The starting design was a nanobody directed against a DUF4160 domain-containing protein from Actinomycetes.

Target sequence: MGRRRVRRLTVASDRYLWSVSPNDTAPAVHLRKEGSRGELVVTFELGPGRFGPDGLLPSGMLMRTDGQVLNLNEPGVVRALLDQALAGGWAADDPTRTTLDGWDFFDAASIRP

Starting binder: EVQLQASGGGFVQPGGSLRLSCAASGATGTVLAVGWFRQAPGKEREFVSAIIIGGGTTHYYADSVKGRFTISRDNSKNTVYLQMNSLRAEDTATYYCAWQFVTSSEYLYTYWGQGTQVTVSS

The predicted pose of the binder on its target:
């Protein structure tokens, strides 16, 4: 039985529930709009040039070879991932599970002043 | 072959200060991150602090040490420090440093030091 910490994110009048699933090879953010049955999973498969905590970085940290970092525990990062998924056509009311490659959104999510 | 030399531990009274050093030699590749961890007897190893080198250098701290500990790196890039101020009995542990390197083939590898003992006691 897995254990995850569910948090809330508000976008205008909509509320989303989100959590980070720790994984040695593919950390992921899970999102669902409150009141809807659709699930969004944004996965970050690790590999060459695409690094995770590996026992050194704090949990939820992702890093690329160029040193750019994402912290999946930051609500602003999760908001950026959600915005990208919505712009790409994710339908929260569709009672299916949608899985997206989070590395496609890395640059958009890392652009934070 | 990468070798890490951690030093600077010792005995100190509560409220005192110590400065840990971690020097790396034999490194090939680009350093991405350096971290400090600690482990007290009977407890799991816990994160203390890390410095991320790329992207404009970022510093991270465990909540239990924020405001008391400072991680830094000298200009040589071969040594990282942990300045520990306002030490408490619960900071007693073996402190380990770890360095992450990336190869030109974009593989990540992590090296761990042997540790240095910090004892905070009256």
């Amino acid at each position: 039985m897995g254990r995850r910490r569910v948090r809330r994110l508000t976008v205008a009048s909509d509320r989303y529930l989100w959590s980070v699933s720790p994984n040695d090879t593919a950390p992921a953010v899970h999102l669902r709009k409150e009141g809807s049955r659709g699930e969004l999973v944004v996965t970050f498969e690790l590999g060459p040039g695409r690094f995770g905590p590996d026992g050194l970085l704090p949990s939820g940290m992702l890093m690329r070879t160029d040193g750019q970092v994402l912290n999946l525990n930051e609500p602003g990062v999760v908001r950026a991932l959600l915005d990208q998924a919505l712009a790409g056509g994710w339908a929260a009311d569709d009672p299916t599970r949608t899985t997206l490659d989070g590395w496609d959104f890395f640059d958009a999510a890392s652009i934070r002043p | 072959e990468v070798q890490l030399q951690a030093s600077g531990g010792g005995f100190v009274q509560p409220g005192g200060s110590l400065r840990l050093s971690c020097a790396a030699s034999g490194a090939t590749g680009t350093v991405l991150a350096v971290g400090w961890f600690r482990q007290a007897p009977g407890k799991e190893r816990e994160f203390v602090s890390a410095i991320i080198i790329g992207g404009g250098t970022t510093h991270y701290y465990a909540d239990s040490v924020k405001g008391r500990f400072t991680i830094s790196r000298d200009n040589s890039k071969n040594t990282v420090y942990l300045q520990m101020n306002s030490l408490r009995a619960e900071d007693t542990a073996t402190y380990y440093c770890a360095w992450q390197f990336v190869t030109s083939s974009e593989y990540l590898y992590t090296y761990w030091g042997q540790g240095t003992q910090v004892t905070v006691s009256s």

Numbering is sequential along each chain, not by an antibody scheme. Every structure and binding outcome here was predicted by computer rather than measured.

The binder sat on a largely hydrophobic surface. Its framework residues F37, F47 and Y60 lay against target L56, P58 and M61, respectively. In CDR1, L32 met target F51 and M63, while I52 in CDR2 met target L57. From CDR3, Q100 touched target L56, V102 and L108 shared target F51, and E106 and Y107 rested on target P48. E106 also hydrogen-bonded to target G49 and T65.

## Variant 1

Variant G55->I showed little change in predicted affinity. This CDR2 glycine had only brushed target D66, G67 and Q68. The isoleucine formed a backbone hydrogen bond with target D66, but its side chain found no packing, which may explain the tie. The starting design remained the parent.

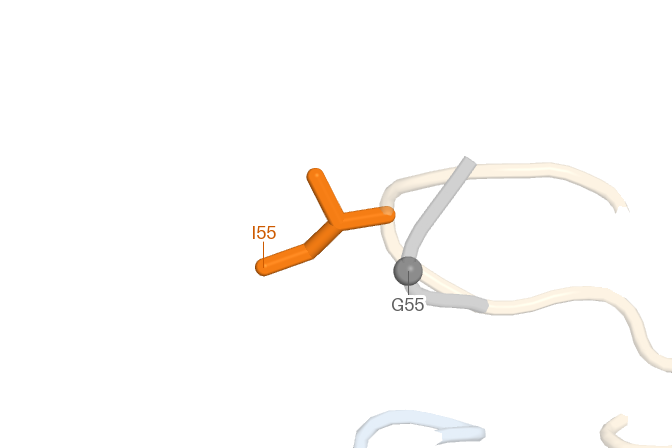
G55->I, with the old binder laid onto the new pose and no target residue near enough to draw; close-ups show old side chains in gray, new ones in orange and target residues in blue. Each close-up shows one of several predicted models, with close polar atoms joined by dashes; a bond that most other predictions lack is treated as absent in the text.

## Variant 2

The binder bearing G55->I/Y107->Q/T110->V was predicted to underperform the parent. In CDR3, Y107 had rested on target P48 and T110 had grazed target D54. The variant could not be placed reliably, so its contacts were unknown. Aromatic rings stack well on proline, making the lost tyrosine one possible cause.

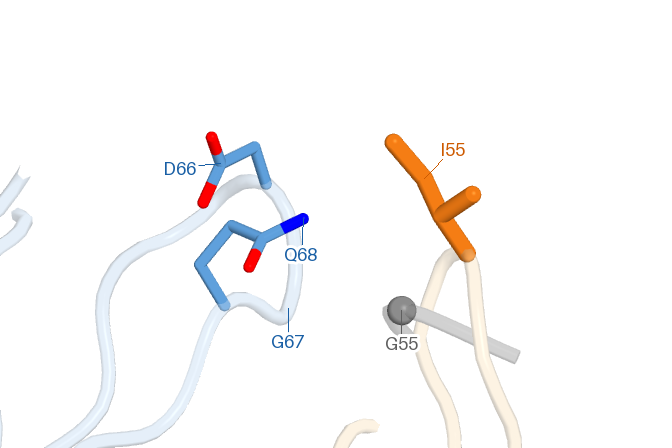
G55->I, with the variant laid onto the parent's pose beside target D66, G67 and Q68.

## Variant 3

The modelled complex with the L32->I/A33->V/G55->I/G56->V variant was tighter than the parent's. In CDR1, I32 kept target F51 and M63, while V33 packed against target L56 and L57, which alanine had scarcely reached. In CDR2, I55 lay against target G67 and Q68, with a backbone hydrogen bond to the former, and V56 made no lasting contact.

Filling space beside two leucines plausibly helped, although A33->V was never tested alone. This variant became the parent.

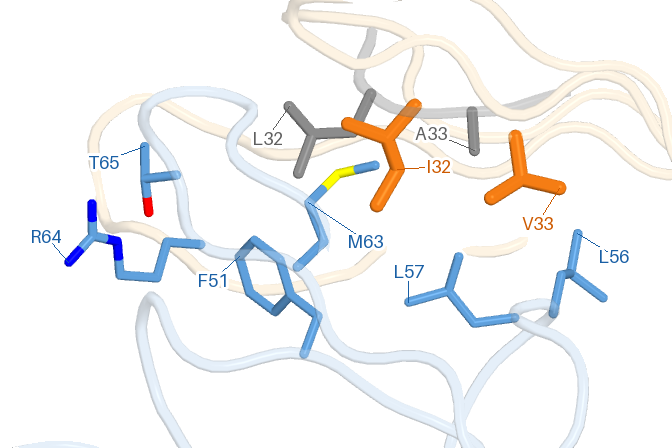
L32->I/A33->V with target F51, L56, L57, M63, R64 and T65.

## Variant 4

The I55->R/E106->D/Y107->R form was predicted to grip the target less tightly. No dependable pose emerged. In the parent, I55 had met target G67 and Q68, and both E106 and Y107 had engaged target P48. A shorter acid and the loss of a ring may have loosened that CDR3 attachment.

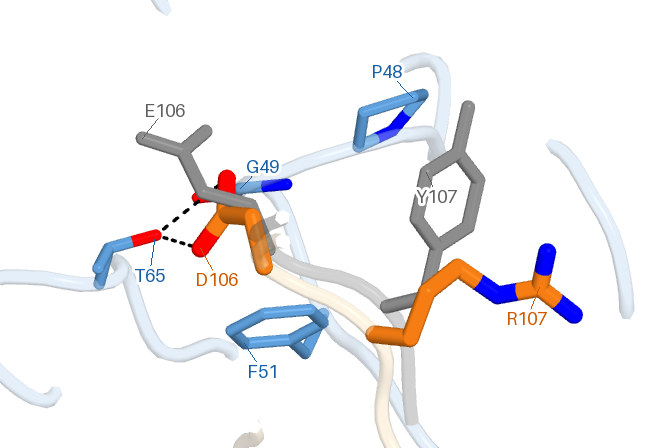
E106->D/Y107->R with target P48, G49, F51 and T65.

## Variant 5

The effect of V33->I/I53->P/G54->P was to reduce predicted binding. Binder V33 had fitted against target L56 and L57, whereas I53 and G54 had only skimmed target M63. The new arrangement was uncertain. Consecutive prolines could have distorted CDR2, or the larger isoleucine could have crowded the leucines.

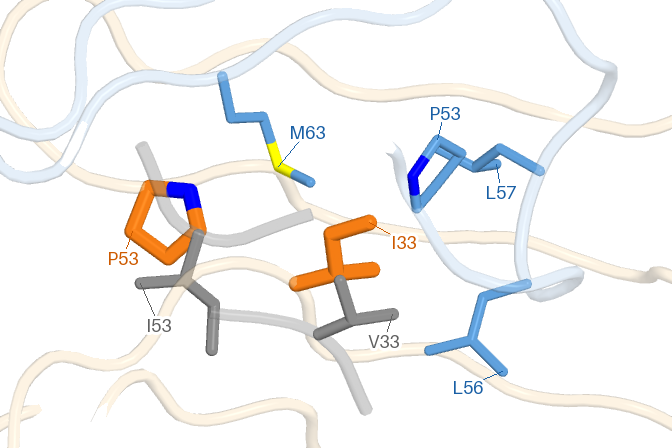
V33->I/I53->P with target P53, L56, L57 and M63.

## Variant 6

Once I55->D/T57->G/Q100->K/E106->S was made, the binder was expected to hold far more loosely than the parent. T57 had made no stable contact, but Q100 had hydrogen-bonded to the backbone of target L56, and E106 had lain across target P48, G49 and T65. Disturbing both CDR3 sites was a plausible cause, though no trustworthy pose was available to show it.

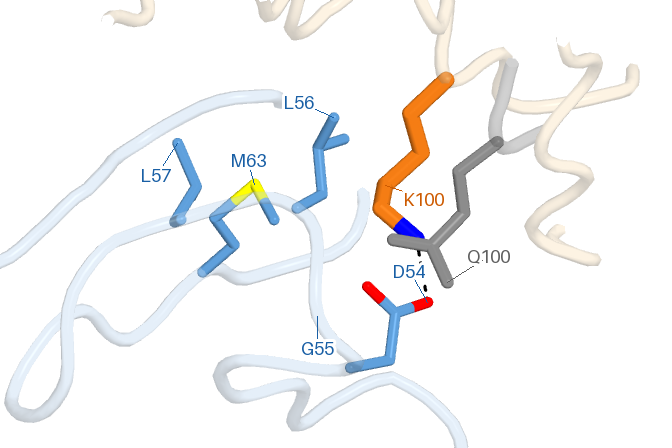
Q100->K with target D54, G55, L56, L57 and M63.

## Variant 7

Variant I52->L roughly matched the parent in predicted affinity. This CDR2 side chain kept target L57 but exchanged target P58 and M61 for M63 and V69. One set of hydrophobic contacts apparently substituted for another, and the replacement was not kept.

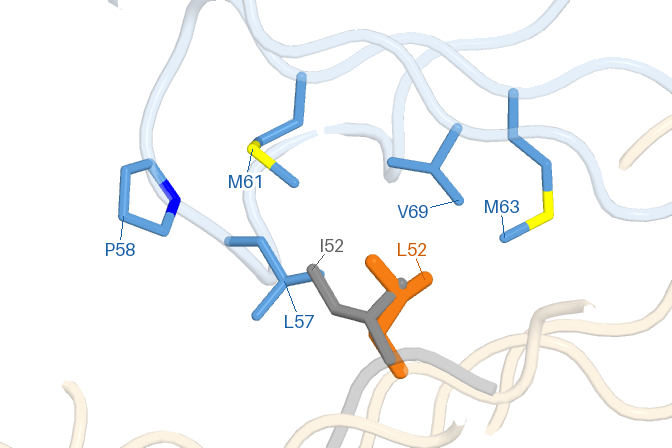
I52->L with target L57, P58, M61, M63 and V69.

## Variant 8

The binder bearing V31->P/T58->L/L108->S outperformed the parent in predicted binding. In CDR2, L58 reached target V69, whereas threonine had lacked a steady partner. In CDR3, S108 still touched target F51 despite its smaller size. Binder position 31 stayed clear of the interface, and elsewhere binder V33 gained target M63.

The added hydrophobic contact or a CDR1 stiffened by proline could have contributed, but the effects could not be separated. All three replacements were carried forward.

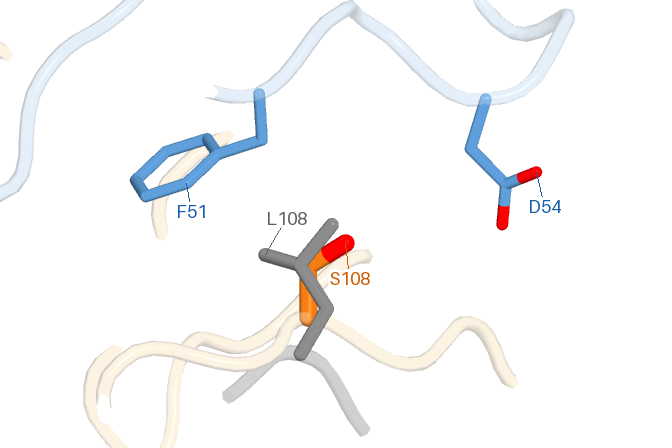
L108->S with target F51 and D54.

## Variant 9

The complex with the W99->F variant was computed to be about as tight as the parent's. Either ring at this CDR3 position only grazed target L56, so there was probably little to gain or lose. The parent kept its tryptophan.

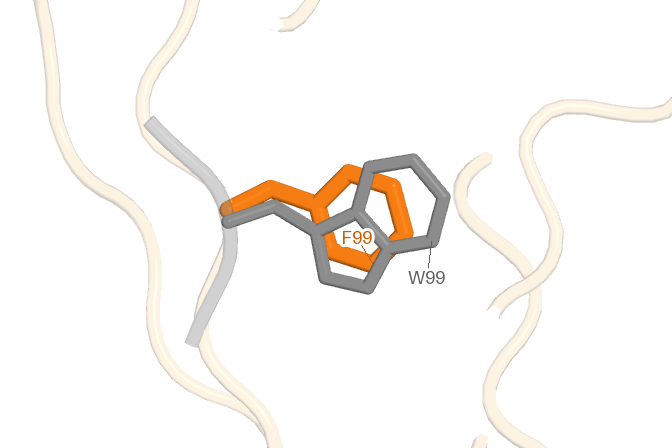
W99->F, with no target residue near enough to draw.

## Variant 10

The I55->E form was predicted to grip about as tightly as the parent. Glutamate gave up the packing on target G67 and Q68 and the backbone hydrogen bond to G67, but hydrogen-bonded to Q68 instead. This polar patch seemed to accept either kind of side chain. The parent was unchanged.

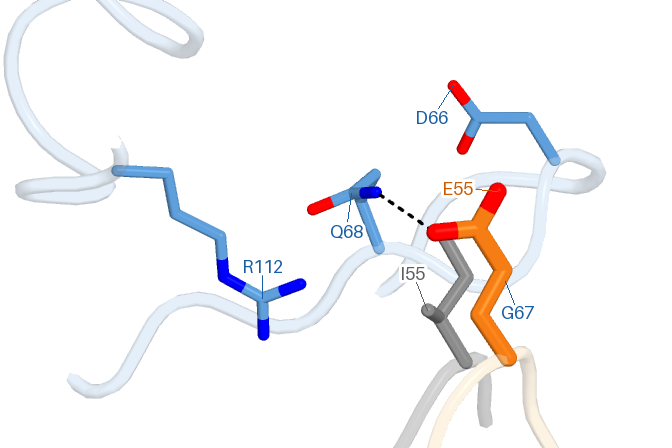
I55->E with target D66, G67, Q68 and R112.

## Variant 11

What T110->V did was to strengthen predicted binding. In CDR3, threonine had hydrogen-bonded to target D54 and packed against target L56; valine kept only the packing. Elsewhere, binder I52 and Y60 gained target P58 and binder Q100 hydrogen-bonded to the backbone of target L56, while some other contacts lapsed.

Valine has a methyl where threonine has a hydroxyl, so a nonpolar group beside the leucine, with the accompanying adjustments, apparently outweighed the lost hydrogen bond. This variant became the parent. The same replacement had been part of variant 2, suggesting that the loss there came from Y107->Q or the different background.

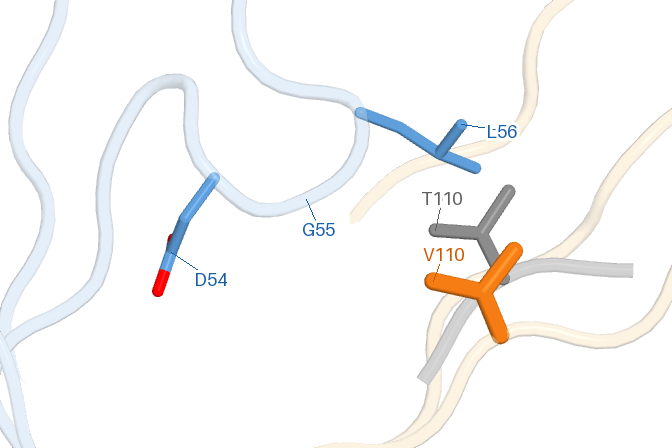
T110->V with target D54, G55 and L56.

## Variant 12

With V33->T/G54->N/E106->D in place, the predicted grip was far looser than the parent's. Binder T33 still met target L56 and L57, but brought a hydroxyl to that greasy surface. Binder D106 retained its packing yet lost the hydrogen bond to target T65, perhaps for lack of reach. Binder N54 pressed on target G67, and neighbouring I55 lost its backbone bond there. No single replacement could be blamed.

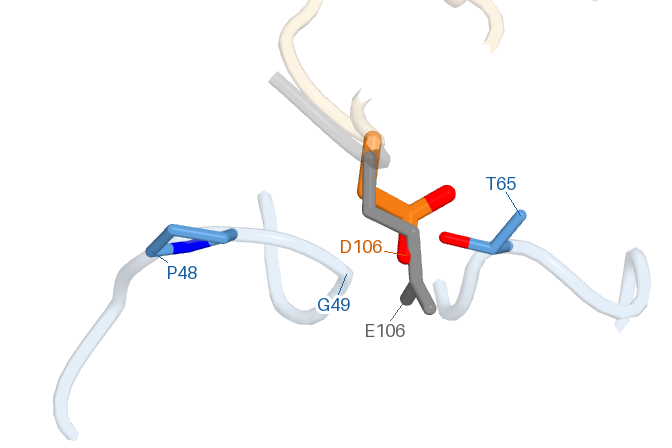
E106->D with target P48, G49 and T65.

## Variant 13

Variant I55->S/S108->M/V110->T suffered a large loss in predicted affinity. Binder S55 barely reached target D66, G67 and Q68, which isoleucine had covered. Binder M108 touched target D54 as well as F51, and T110 recovered its hydrogen bond to that aspartate, but binder E106 lost its backbone-to-backbone bond with target G49. Undoing the favorable valine probably accounted for part of the decline.

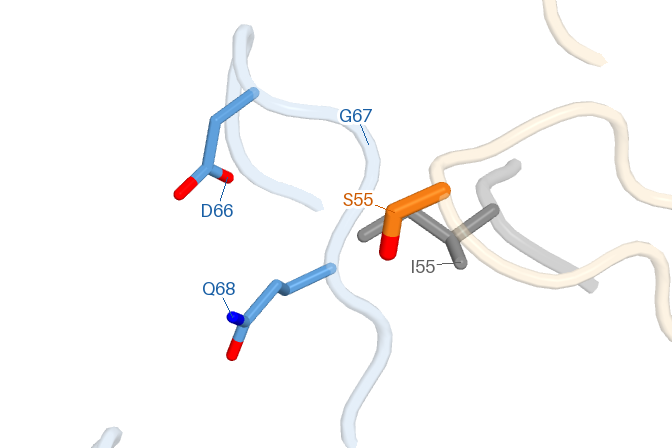
I55->S with target D66, G67 and Q68.

## Variant 14

The binder bearing I55->G/L58->R/Q100->K fell far below the parent in predicted binding. In CDR2, G55 lost the isoleucine's packing, while R58 lay against target V69. Binder K100 abandoned target L56 for packing on target F51, a hydrogen bond to the backbone of G52 and a salt bridge with D54. Drawing a charge out of water is costly, and these new contacts may not have repaid that cost, although the lysine was not tested alone.

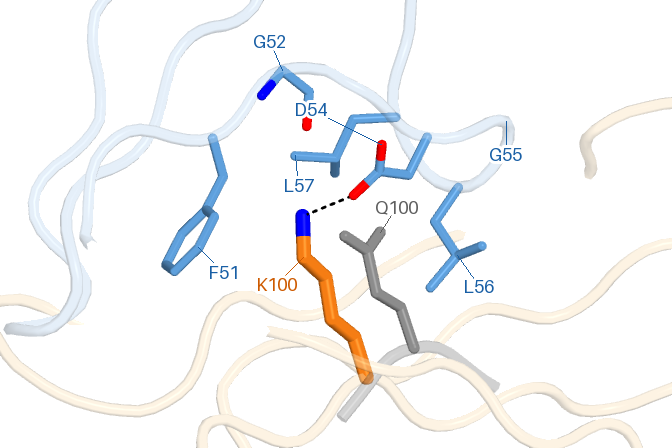
Q100->K with target F51, G52, D54, G55, L56 and L57.

## Variant 15

The complex with the V102->N/Y107->K/S108->D variant was modelled as less tight than the parent's. Binder N102 stayed on target F51, but K107 lost target P48 and D108 lost target F51. Between them, the unchanged E106 lost its hydrogen bonds to target G49 and T65. The more polar CDR3 appeared to have peeled partly away.

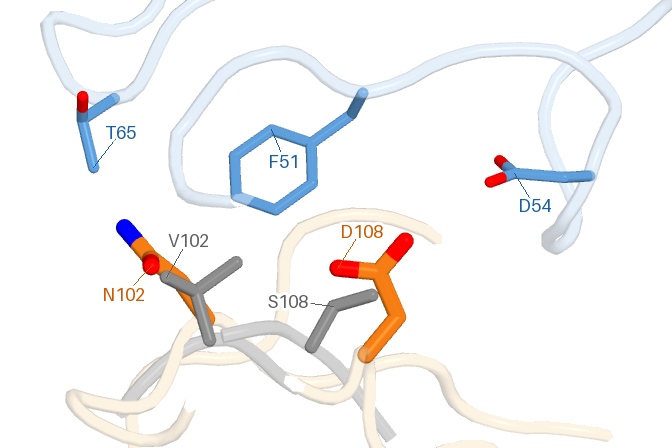
V102->N/S108->D with target F51, D54 and T65.

## Variant 16

The I52->M/I55->F/L58->A form had a weaker predicted grip than the parent. Binder M52 kept target L57 and M61 and traded P58 for M63 and V69. Binder F55 preserved the backbone bond to target G67 without the surrounding packing, and A58 lost the leucine's light touch on target M61 and V69. Methionine's wider reach seemingly did not offset these losses.

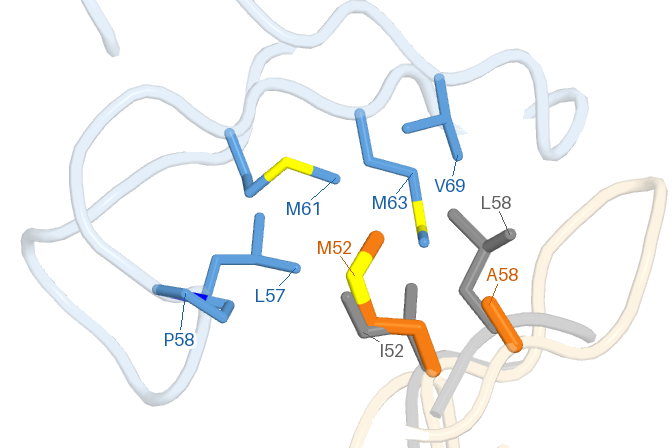
I52->M/L58->A with target L57, P58, M61, M63 and V69.

## What the target wants

The best design was variant 11, which carried V31->P/L32->I/A33->V/G55->I/G56->V/T58->L/L108->S/T110->V. It was predicted to bind far better than the start, with moderate confidence in its modelled interface.

Final sequence: EVQLQASGGGFVQPGGSLRLSCAASGATGTPIVVGWFRQAPGKEREFVSAIIIGIVTLHYYADSVKGRFTISRDNSKNTVYLQMNSLRAEDTATYYCAWQFVTSSEYSYVYWGQGTQVTVSS

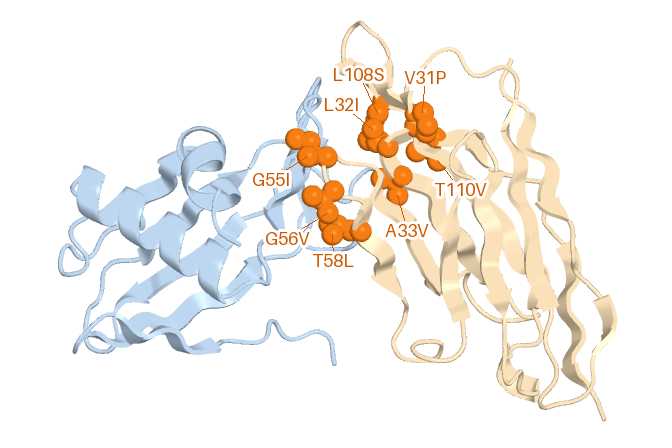
The whole final complex, with the target pale blue, the binder pale orange and side chains that differ from the start as orange spheres.

The predictions favored hydrophobic cover for target F51, L56, L57, P58, M61 and M63, supplied by aliphatic side chains at binder positions 32, 33, 52, 102 and 110 and by the framework aromatics F37 and Y60. Valine at 110 was the only gain isolated by a single replacement. The favored binder also kept Q100 for the backbone of target L56, E106 for target G49 and T65, and Y107 for target P48. Binder positions 52 and 99 tolerated conservative replacements, and 55 accepted either isoleucine or glutamate.

The predictions disfavored every variant that replaced binder V33, E106 or Y107, or put lysine at 100, as well as the one with paired prolines in CDR2, although these changes always came with others. Overall, they favored close nonpolar packing around the established hydrogen bonds over new polar contacts with target D54.